# Fitting a nanobody to a DUF2147 protein

A leucine sits on a loop of the target, a DUF2147 domain-containing protein from Hyphomicrobiales, and the starting nanobody surrounds it with residues from its framework, CDR1 and CDR3. Every structure and binding verdict here is a prediction from a modeled interface, with nothing measured.

Target sequence: MTIGIRSAVGGQQLASGLILGLILAATPAYAADPSGTWVRPSTGTQVNFYSCGAGLCAKIVAVKDAAKKGTVGTVIMNGAKKTGDNKWEGSLLNTDNGNTYAGHVTLVGGGLKLEGCALGGIVCTGETWQRVK

Starting binder: QVQLQESGGGLVQAGGSLRLSCAASGNVSSIAPYGWYRQAPGKEREFVAGIRAGGRTKYADSVKGRFTISRDNAKNTVYLQMNSLKPEDTAVYYCAVTIILNEYDLGMKDYWGQGTQVTVSS

Predicted starting complex, target first:
């Protein structure tokens, strides 16, 4: 955003009144954006969330457990749909057991809550991830 | 170690009712959540209804107001009351239970019954 300042010349002085010329720079309202790399506090696993067409995708980009190094590059969410201002839903792959769950992504307080749900969503389990970049 | 046995299926005319039962045996927690799924020929298995031990329920939109899930924790049994049945409700109905193994790893394990056929004639 470039702010242009123009000087006026010609005998008009704005100094005579305390007219606070309030330049309200309208700060853009930032939409909640899950894009970026997030780390799972319990395991150190890092996942990159990104836009893919009209949906939300996620890929494992780093793991701390050497036994799970082969999971790096796995797309665990492919085309989740936005269901609210800060919410997305779609299939979520669990690479530990190979099962697919109903995945729920919610942005809360600077964190990313990622849950896997079963039985139509009557039961969910998950964790709040922290942004890395 | 968990076994689920469905019963109560059969042939019924449109507008009729059936009550399915699912008896759980083996090492299953009394607080485990249960659900019903169905699969019509040539279609993907779909969620029908779910229930938690505390009684909270959830239904697929296609069955809301017509189907009621309930449970009897003393008998380890879950029921699906199906009213106002339609030909499109024809399917094999499966009972499922989900056991949470590890919340931090999304460790869930589902156990399934063998299914019971429901056929709704027009």
């Amino acid at each position: 955003m470039t702010i242009g300042i123009r000087s006026a010349v010609g005998g008009q002085q704005l100094a005579s009144g305390l007219i606070l010329g309030l330049i309200l720079a309208a700060t853009p309202a930032y939409a909640a954006d899950p894009s970026g790399t997030w780390v799972r506090p319990s395991t150190g696993t890092q996942v990159n969330f990104y836009s893919c067409g009209a949906g939300l995708c996620a890929k494992i980009v780093a793991v701390k457990d050497a036994a799970k190094k082969g999971t790096v590059g796995t797309v665990i969410m492919n085309g989740a749909k936005k269901t609210g201002d800060n919410k997305w839903e779609g299939s979520l792959l669990n690479t530990d057991n190979g099962n697919t769950y109903a995945g729920h992504v919610t942005l809360v307080g600077g964190g990313l809550k990622l849950e896997g749900c079963a039985l139509g969503g009557i039961v969910c389990t998950g964790e709040t991830w922290q942004r890395v970049k | 170690q968990v076994q689920l046995q469905e019963s109560g299926g059969g042939l019924v005319q449109a507008g009729g009712s059936l009550r399915l039962s699912c008896a759980a045996s083996g090492n299953v927690s009394s607080i485990a959540p249960y659900g019903w799924y169905r699969q019509a020929p040539g279609k993907e298995r779909e969620f029908v209804a779910g229930i938690r031990a505390g009684g909270r329920t959830k239904y697929a939109d296609s069955v809301k107001g017509r189907f009621t899930i309930s449970r009897d924790n003393a008998k380890n049994t879950v029921y699906l009351q199906m009213n106002s049945l339609k030909p499109e409700d024809t399917a094999v109905y499966y009972c499922a239970v989900t056991i949470i193994l590890n919340e931090y790893d999304l460790g869930m394990k589902d156990y399934w019954g063998q299914g019971t056929q429901v056929t709704v004639s027009s």

Numbering is sequential along each chain and follows no antibody convention. The leucine is target L119, met by binder P33, Y37, F47 and T98. Nearby, binder K58 and R52 hydrogen-bond to the backbone of target G120 and I122, respectively. CDR3 lies across the target's strands, reaching R40, N94, Y101 and T125.

Each candidate adds mutations to the baseline, the best binder so far, and they carry forward only if the prediction improves.

## The L119 loop and its neighboring strands

I100->F with D110->A is a probable impairment to predicted binding. Binder I100 rests on target V123, while binder D110 only grazes target A118. A phenyl ring may fit poorly where the isoleucine sits, but the candidate has no reliable pose to confirm this.

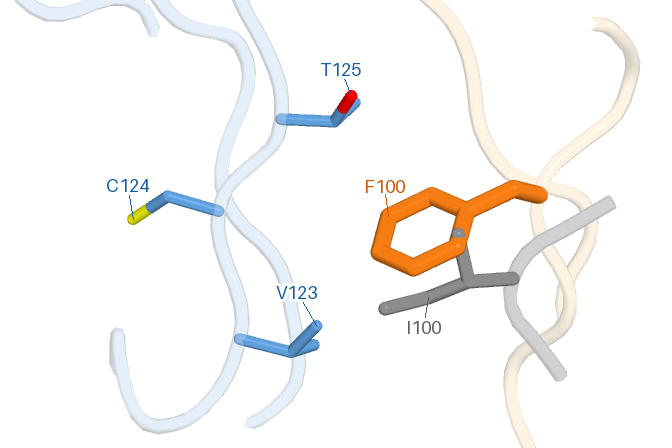
I100->F near target V123, C124 and T125, with the old side chain gray, the new one orange and target residues blue. Dashes in these pictures mark polar contacts in a single prediction; the text counts only contacts that most of the models share.

With P33->H, G50->F, K58->V and D105->G in place, the binder is predicted to underperform the baseline by far. Binder P33 and G50 are small residues near target L119 and I122, so larger rings could crowd the loop. Valine also cannot supply the lysine's hydrogen bond to target G120. No dependable complex emerges to separate these possibilities.

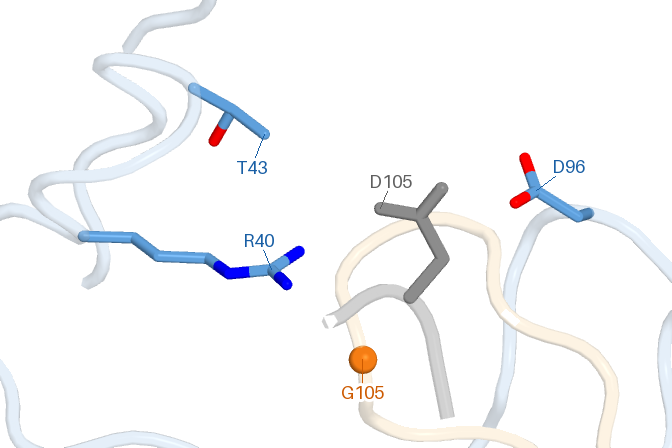
D105->G near target R40, T43 and D96.

Together, P33->Y, R52->E, R56->H and Y104->D strongly disfavor modeled binding. Both binder arginines lie against target I122, and glutamate cannot donate a hydrogen bond to its backbone as arginine can. The tyrosine that meets target S42 also goes. The pose is uncertain, so a loosened hold on the loop is only an inference.

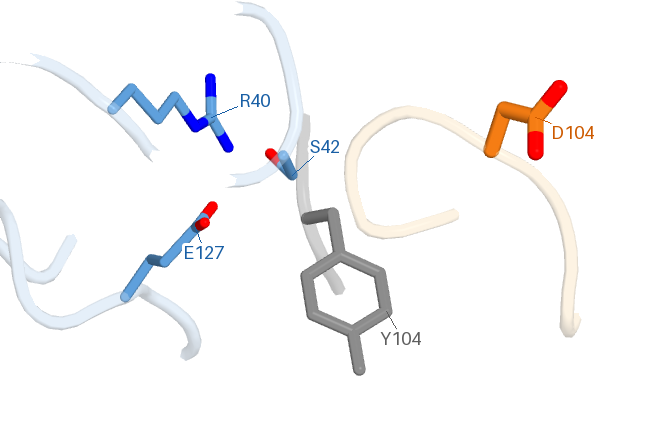
Y104->D, overlaid on the earlier pose, near target R40, S42 and E127.

Think of Y34->L, K58->Q, I100->L and L106->R as a neutral set for predicted binding, which leaves the baseline unchanged. Binder Q58 trades the bond to target G120 for packing on I122, and binder L100 reaches target T125 as well as V123. Binder R106 gives up the leucine's contacts with target N94, G116 and T125, and packing around target L119 thins. The gains may offset the losses.

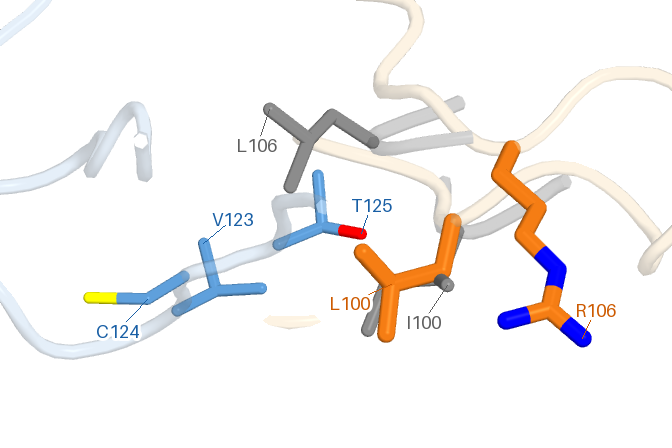
L106->R and I100->L, with the old binder overlaid on the new pose, and target V123, C124 and T125.

G50->R with D105->W is a probable impairment, and a large one in the prediction. Binder G50 has no side chain and only brushes target I122, so arginine may lack room. Tryptophan removes a negative charge near target D96 but adds considerable bulk. The candidate cannot be placed with confidence, and either mutation could be responsible.

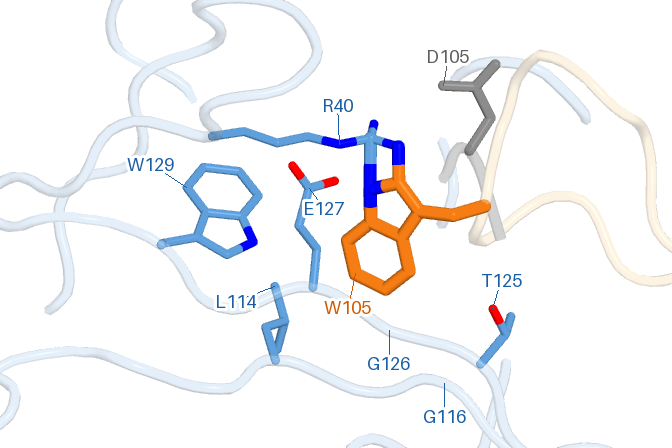
D105->W near target R40, L114, T125 and W129.

With R56->N and L106->I in place, the binder matches the baseline in the prediction, and neither is kept. Binder N56 nearly lets go of target I122. Binder I106 loses the backbone bond to target N94 but packs against L92, N94, Y101 and G116, while binder D110 gains a hydrogen bond to target Y101. The arginine's packing appears dispensable in this setting.

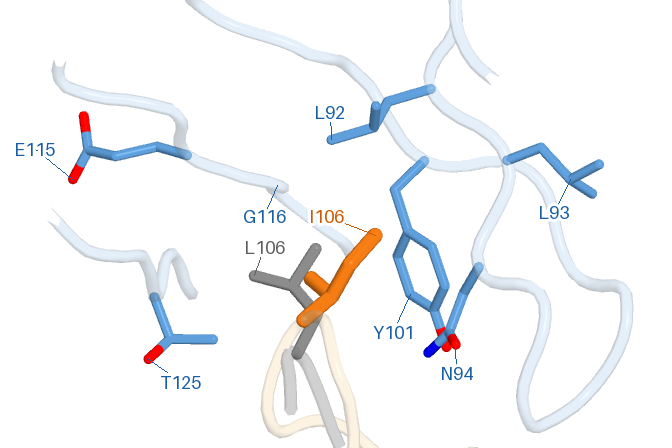
L106->I among target L92, N94, Y101 and G116.

The combination of G35->R, R52->F, I100->R and L106->E strongly disfavors predicted binding. It introduces charges near target L119, V123 and G116, where their loss of water may go uncompensated. Phenylalanine also has no side-chain donor for the backbone of target I122. Without a trustworthy pose, these explanations remain tentative.

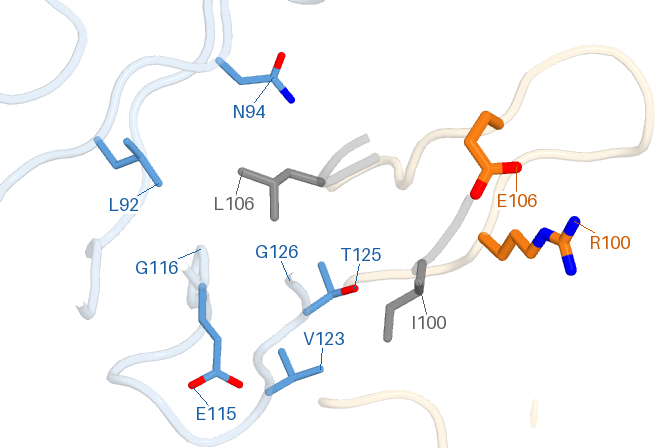
L106->E and I100->R, overlaid on the earlier pose, near target L92, N94, V123 and T125.

Think of G35->R, I51->L, T98->S and Y104->Q as a large downgrade to computed binding. Serine lacks the methyl group of binder T98, which lies against target A118, L119 and V123. Arginine again replaces the glycine beside target L119, which casts suspicion on it, although the pose is unresolved and neither candidate tests it alone.

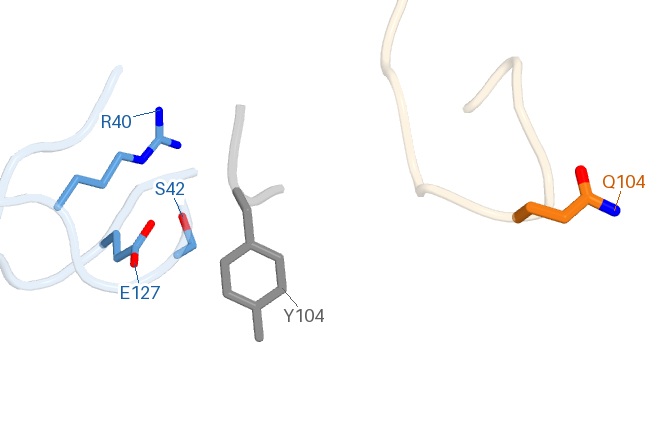
Y104->Q, overlaid on the earlier pose, near target R40, S42 and E127.

G50->E with T57->V is a probable severe impairment to modeled binding. Both original residues only skim target I122, so their contacts explain little, and the candidate finds no convincing pose. Aromatic, positive and negative replacements for binder G50 have now all accompanied large losses, which suggests a shortage of space.

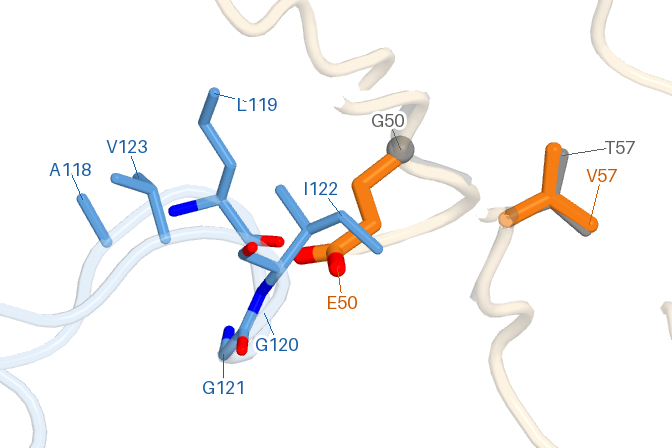
G50->E and T57->V, overlaid on the earlier pose, beside target A118 through V123.

## CDR3 along target R40, N94 and Y101

With R52->I, R56->V, E103->L and M108->Q in place, the binder is expected to underperform the baseline. Binder M108 spreads over target Y101, G116, C117 and T125, a surface that may suit a polar amide less well. Both arginines on target I122 also disappear, and the uncertain pose leaves the cause open.

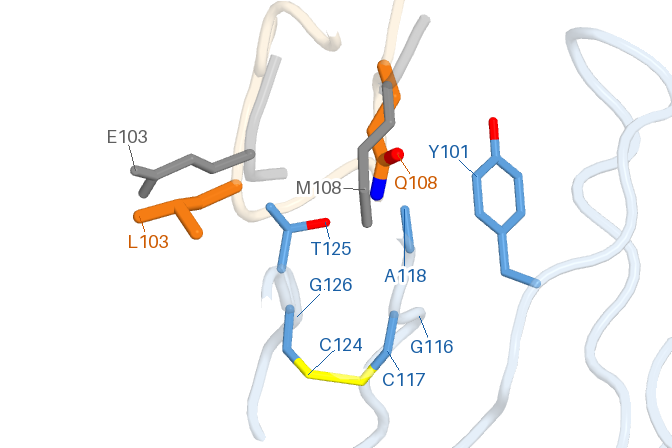
M108->Q and E103->L with target Y101, G116, C117 and T125.

Within CDR3, D105->A and M108->T strongly disfavor predicted binding. The original residues make backbone hydrogen bonds with target N94 and Y101, respectively. Threonine may be too short to cover the methionine's patch. No reliable pose shows this, but removing the charge near target D96 is evidently not enough to rescue the pair.

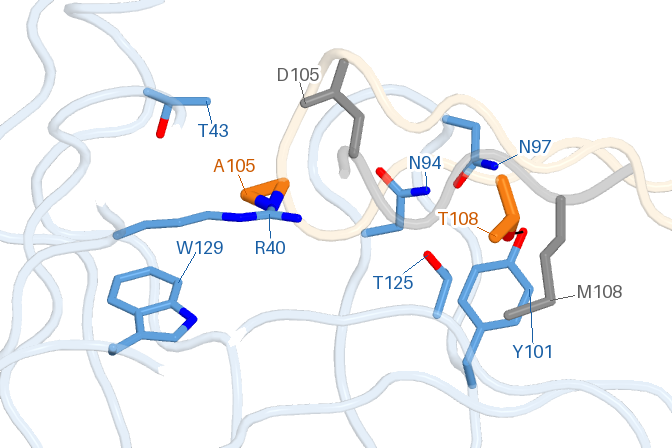
M108->T and D105->A with target R40, N94, Y101 and T125.

Think of Y104->G with K109->Y as an upgrade to predicted binding, and as the new baseline. Binder G104 gives up packing on target S42 but keeps the backbone bond to R40, which needs no side chain. Binder Y109 hydrogen-bonds to target D96, whereas the lysine has no steady partner. Elsewhere, binder D105 gains bonds to target T95 and D96, and binder E103 loses its bond to target T125. Glycine's flexibility may let CDR3 resettle, though the gain belongs to the pair.

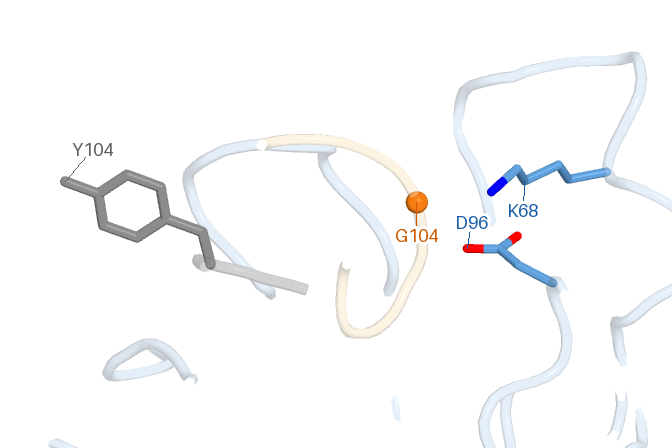
Y104->G, with the old binder overlaid on the new pose, and target K68 and D96.

R56->L, T98->V, E103->R and M108->I are a probable improvement in modeled binding, and all join the baseline. Binder V98 keeps the threonine's contacts with target A118, L119 and V123, offering those nonpolar residues a methyl in place of a hydroxyl. Binder I108 covers less surface than methionine but retains target Y101, C117 and T125, and binder D110 gains a bond to target N99. Binder L56 and R103 make little contact, although losing the glutamate near target D96 may ease repulsion. No single mutation can be credited.

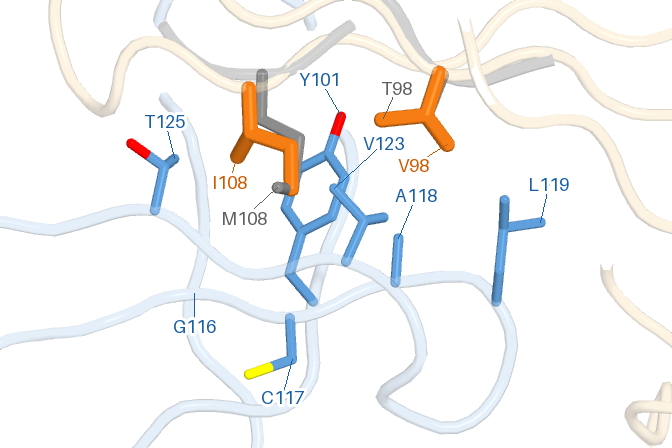
M108->I and T98->V with target Y101, C117, A118, L119 and V123.

With D105->T and L106->V in place, the binder is predicted to outperform the baseline, and replaces it. Binder D105 bonds to target R40, T95 and D96, but holds its charge close to that last acid. Binder T105 instead packs against target I60, I76 and W129. Binder V106 preserves the leucine's contacts with target L92 and N94, and binder R103 gains a backbone bond to target R40. Exchanging like-charge contact for nonpolar packing plausibly outweighs the lost hydrogen bonds, though the smaller valine may contribute.

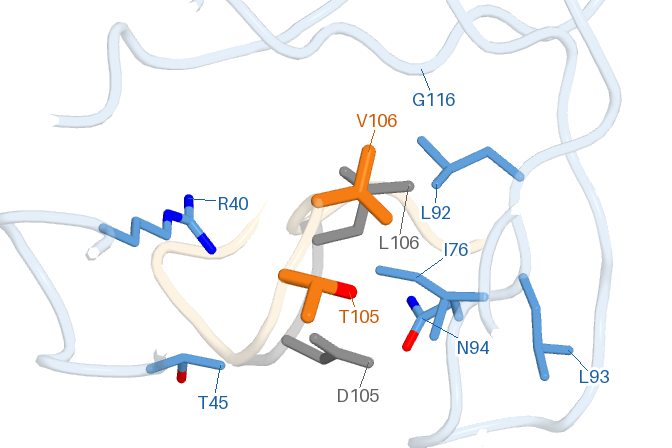
D105->T and L106->V among target R40, I76, L92 and N94.

## Nonpolar patches and their polar borders

Together, G35->L, V98->E, N102->F and G107->K strongly disfavor computed binding. Glutamate puts a charge where binder V98 meets target L119 and V123, and phenylalanine cannot reproduce the side-chain hydrogen bond from binder N102 to target S42. Both glycines also acquire bulk. Any of these changes could explain why no credible pose emerges.

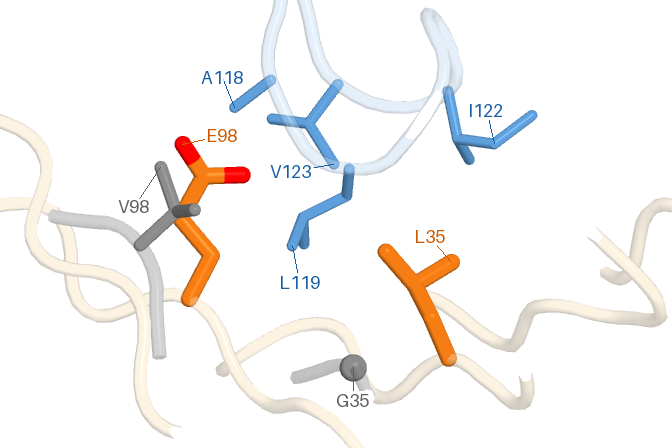
V98->E and G35->L near target A118, L119, I122 and V123.

Think of I100->Y with T105->M as a steep downgrade to predicted binding. Binder Y100 shifts from target T125 to V123, while binder M105 keeps target I76 and W129 but loses I60. Binder V106 leaves target L92 for other partners, binder I108 loses target C117, and binder R103 loses its bond to target R40. The larger side chains seem to displace their CDR3 neighbors.

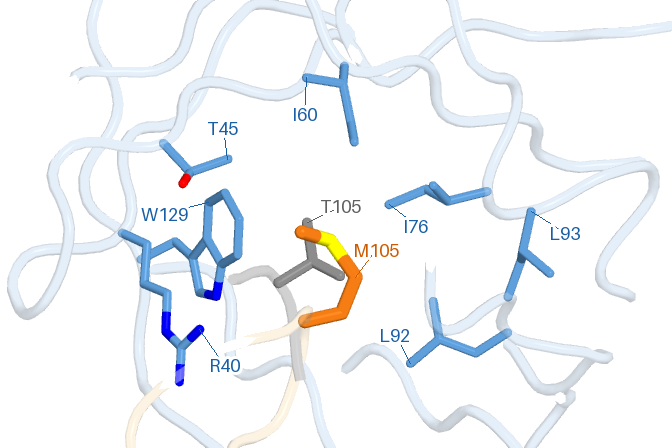
T105->M among target I60, I76, L92 and W129.

R52->W with D110->H is a probable major impairment to modeled binding. Binder W52 adds target V123 to the existing contact with I122. Binder H110 still rests on target Y101 but loses the aspartate's hydrogen bonds to N99 and Y101. Those bonds are the likelier cost, although the tryptophan cannot be cleared.

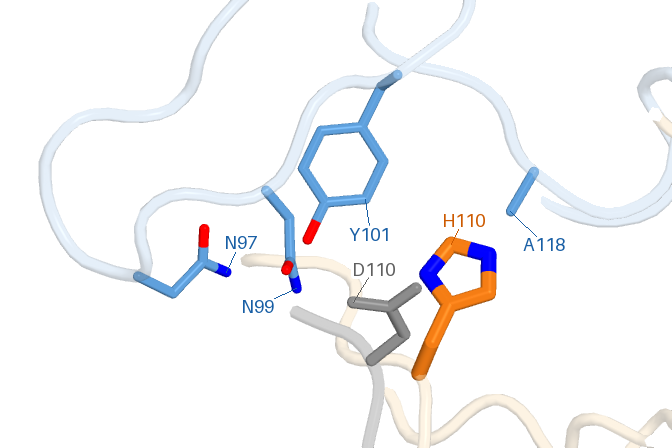
D110->H near target N97, N99, Y101 and A118.

With I100->L and G104->T in place, the binder is predicted to fall far below the baseline. Binder L100 stays on target T125, and this mutation also appears in an earlier neutral candidate, so suspicion falls on the threonine. Binder T104 keeps the backbone bond to target R40, loses the one to T43 and leans on D96, while binder T105 leaves target I60 and W129. A branched residue may prevent a backbone shape that glycine allows.

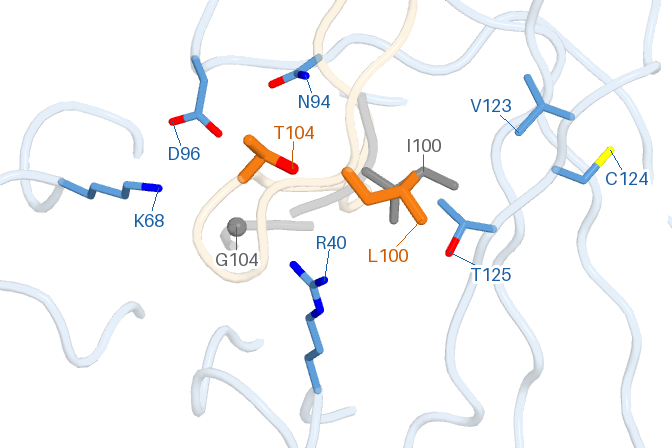
G104->T and I100->L with target R40, D96, V123 and T125.

## The whole interface

The best design carries R56->L, T98->V, E103->R, Y104->G, D105->T, L106->V, M108->I and K109->Y. Its interface is confidently modeled, and its predicted binding is far better than that of the starting nanobody.

Final binder: QVQLQESGGGLVQAGGSLRLSCAASGNVSSIAPYGWYRQAPGKEREFVAGIRAGGLTKYADSVKGRFTISRDNAKNTVYLQMNSLKPEDTAVYYCAVVIILNRGTVGIYDYWGQGTQVTVSS

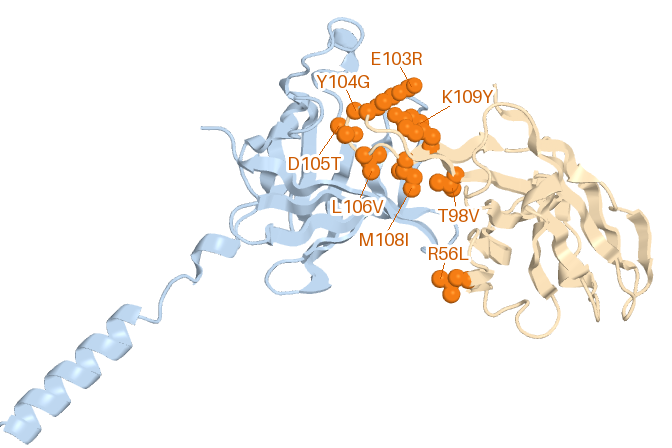
The final complex, with the target pale blue, the binder pale orange and side chains that differ from the start as orange spheres.

At the target's loop, the predictions favor a largely nonpolar cradle around L119, formed by binder P33, Y37, F47 and V98. Binder K58 bonds to the backbone of target G120, and binder R52 lies against target I122. Binder G35 and G50 seem best left small, although their replacements are only tested alongside other mutations.

Across the strands, the predictions favor a flexible glycine at binder position 104, followed by compact, branched side chains: T105 for target I60, I76 and W129, V106 for target L92 and N94, and I108 for target Y101, C117 and A118. Hydrogen-bonding side chains complete the interface, pairing binder N102 with target S42, binder Y109 with target D96, and binder D110 with target N99 and Y101.

The predictions lean against charge facing target L119 and V123, an acid beside target D96, aromatic bulk at binder position 100, large side chains at binder position 105, and replacements that sacrifice the hydrogen bonds of binder D110.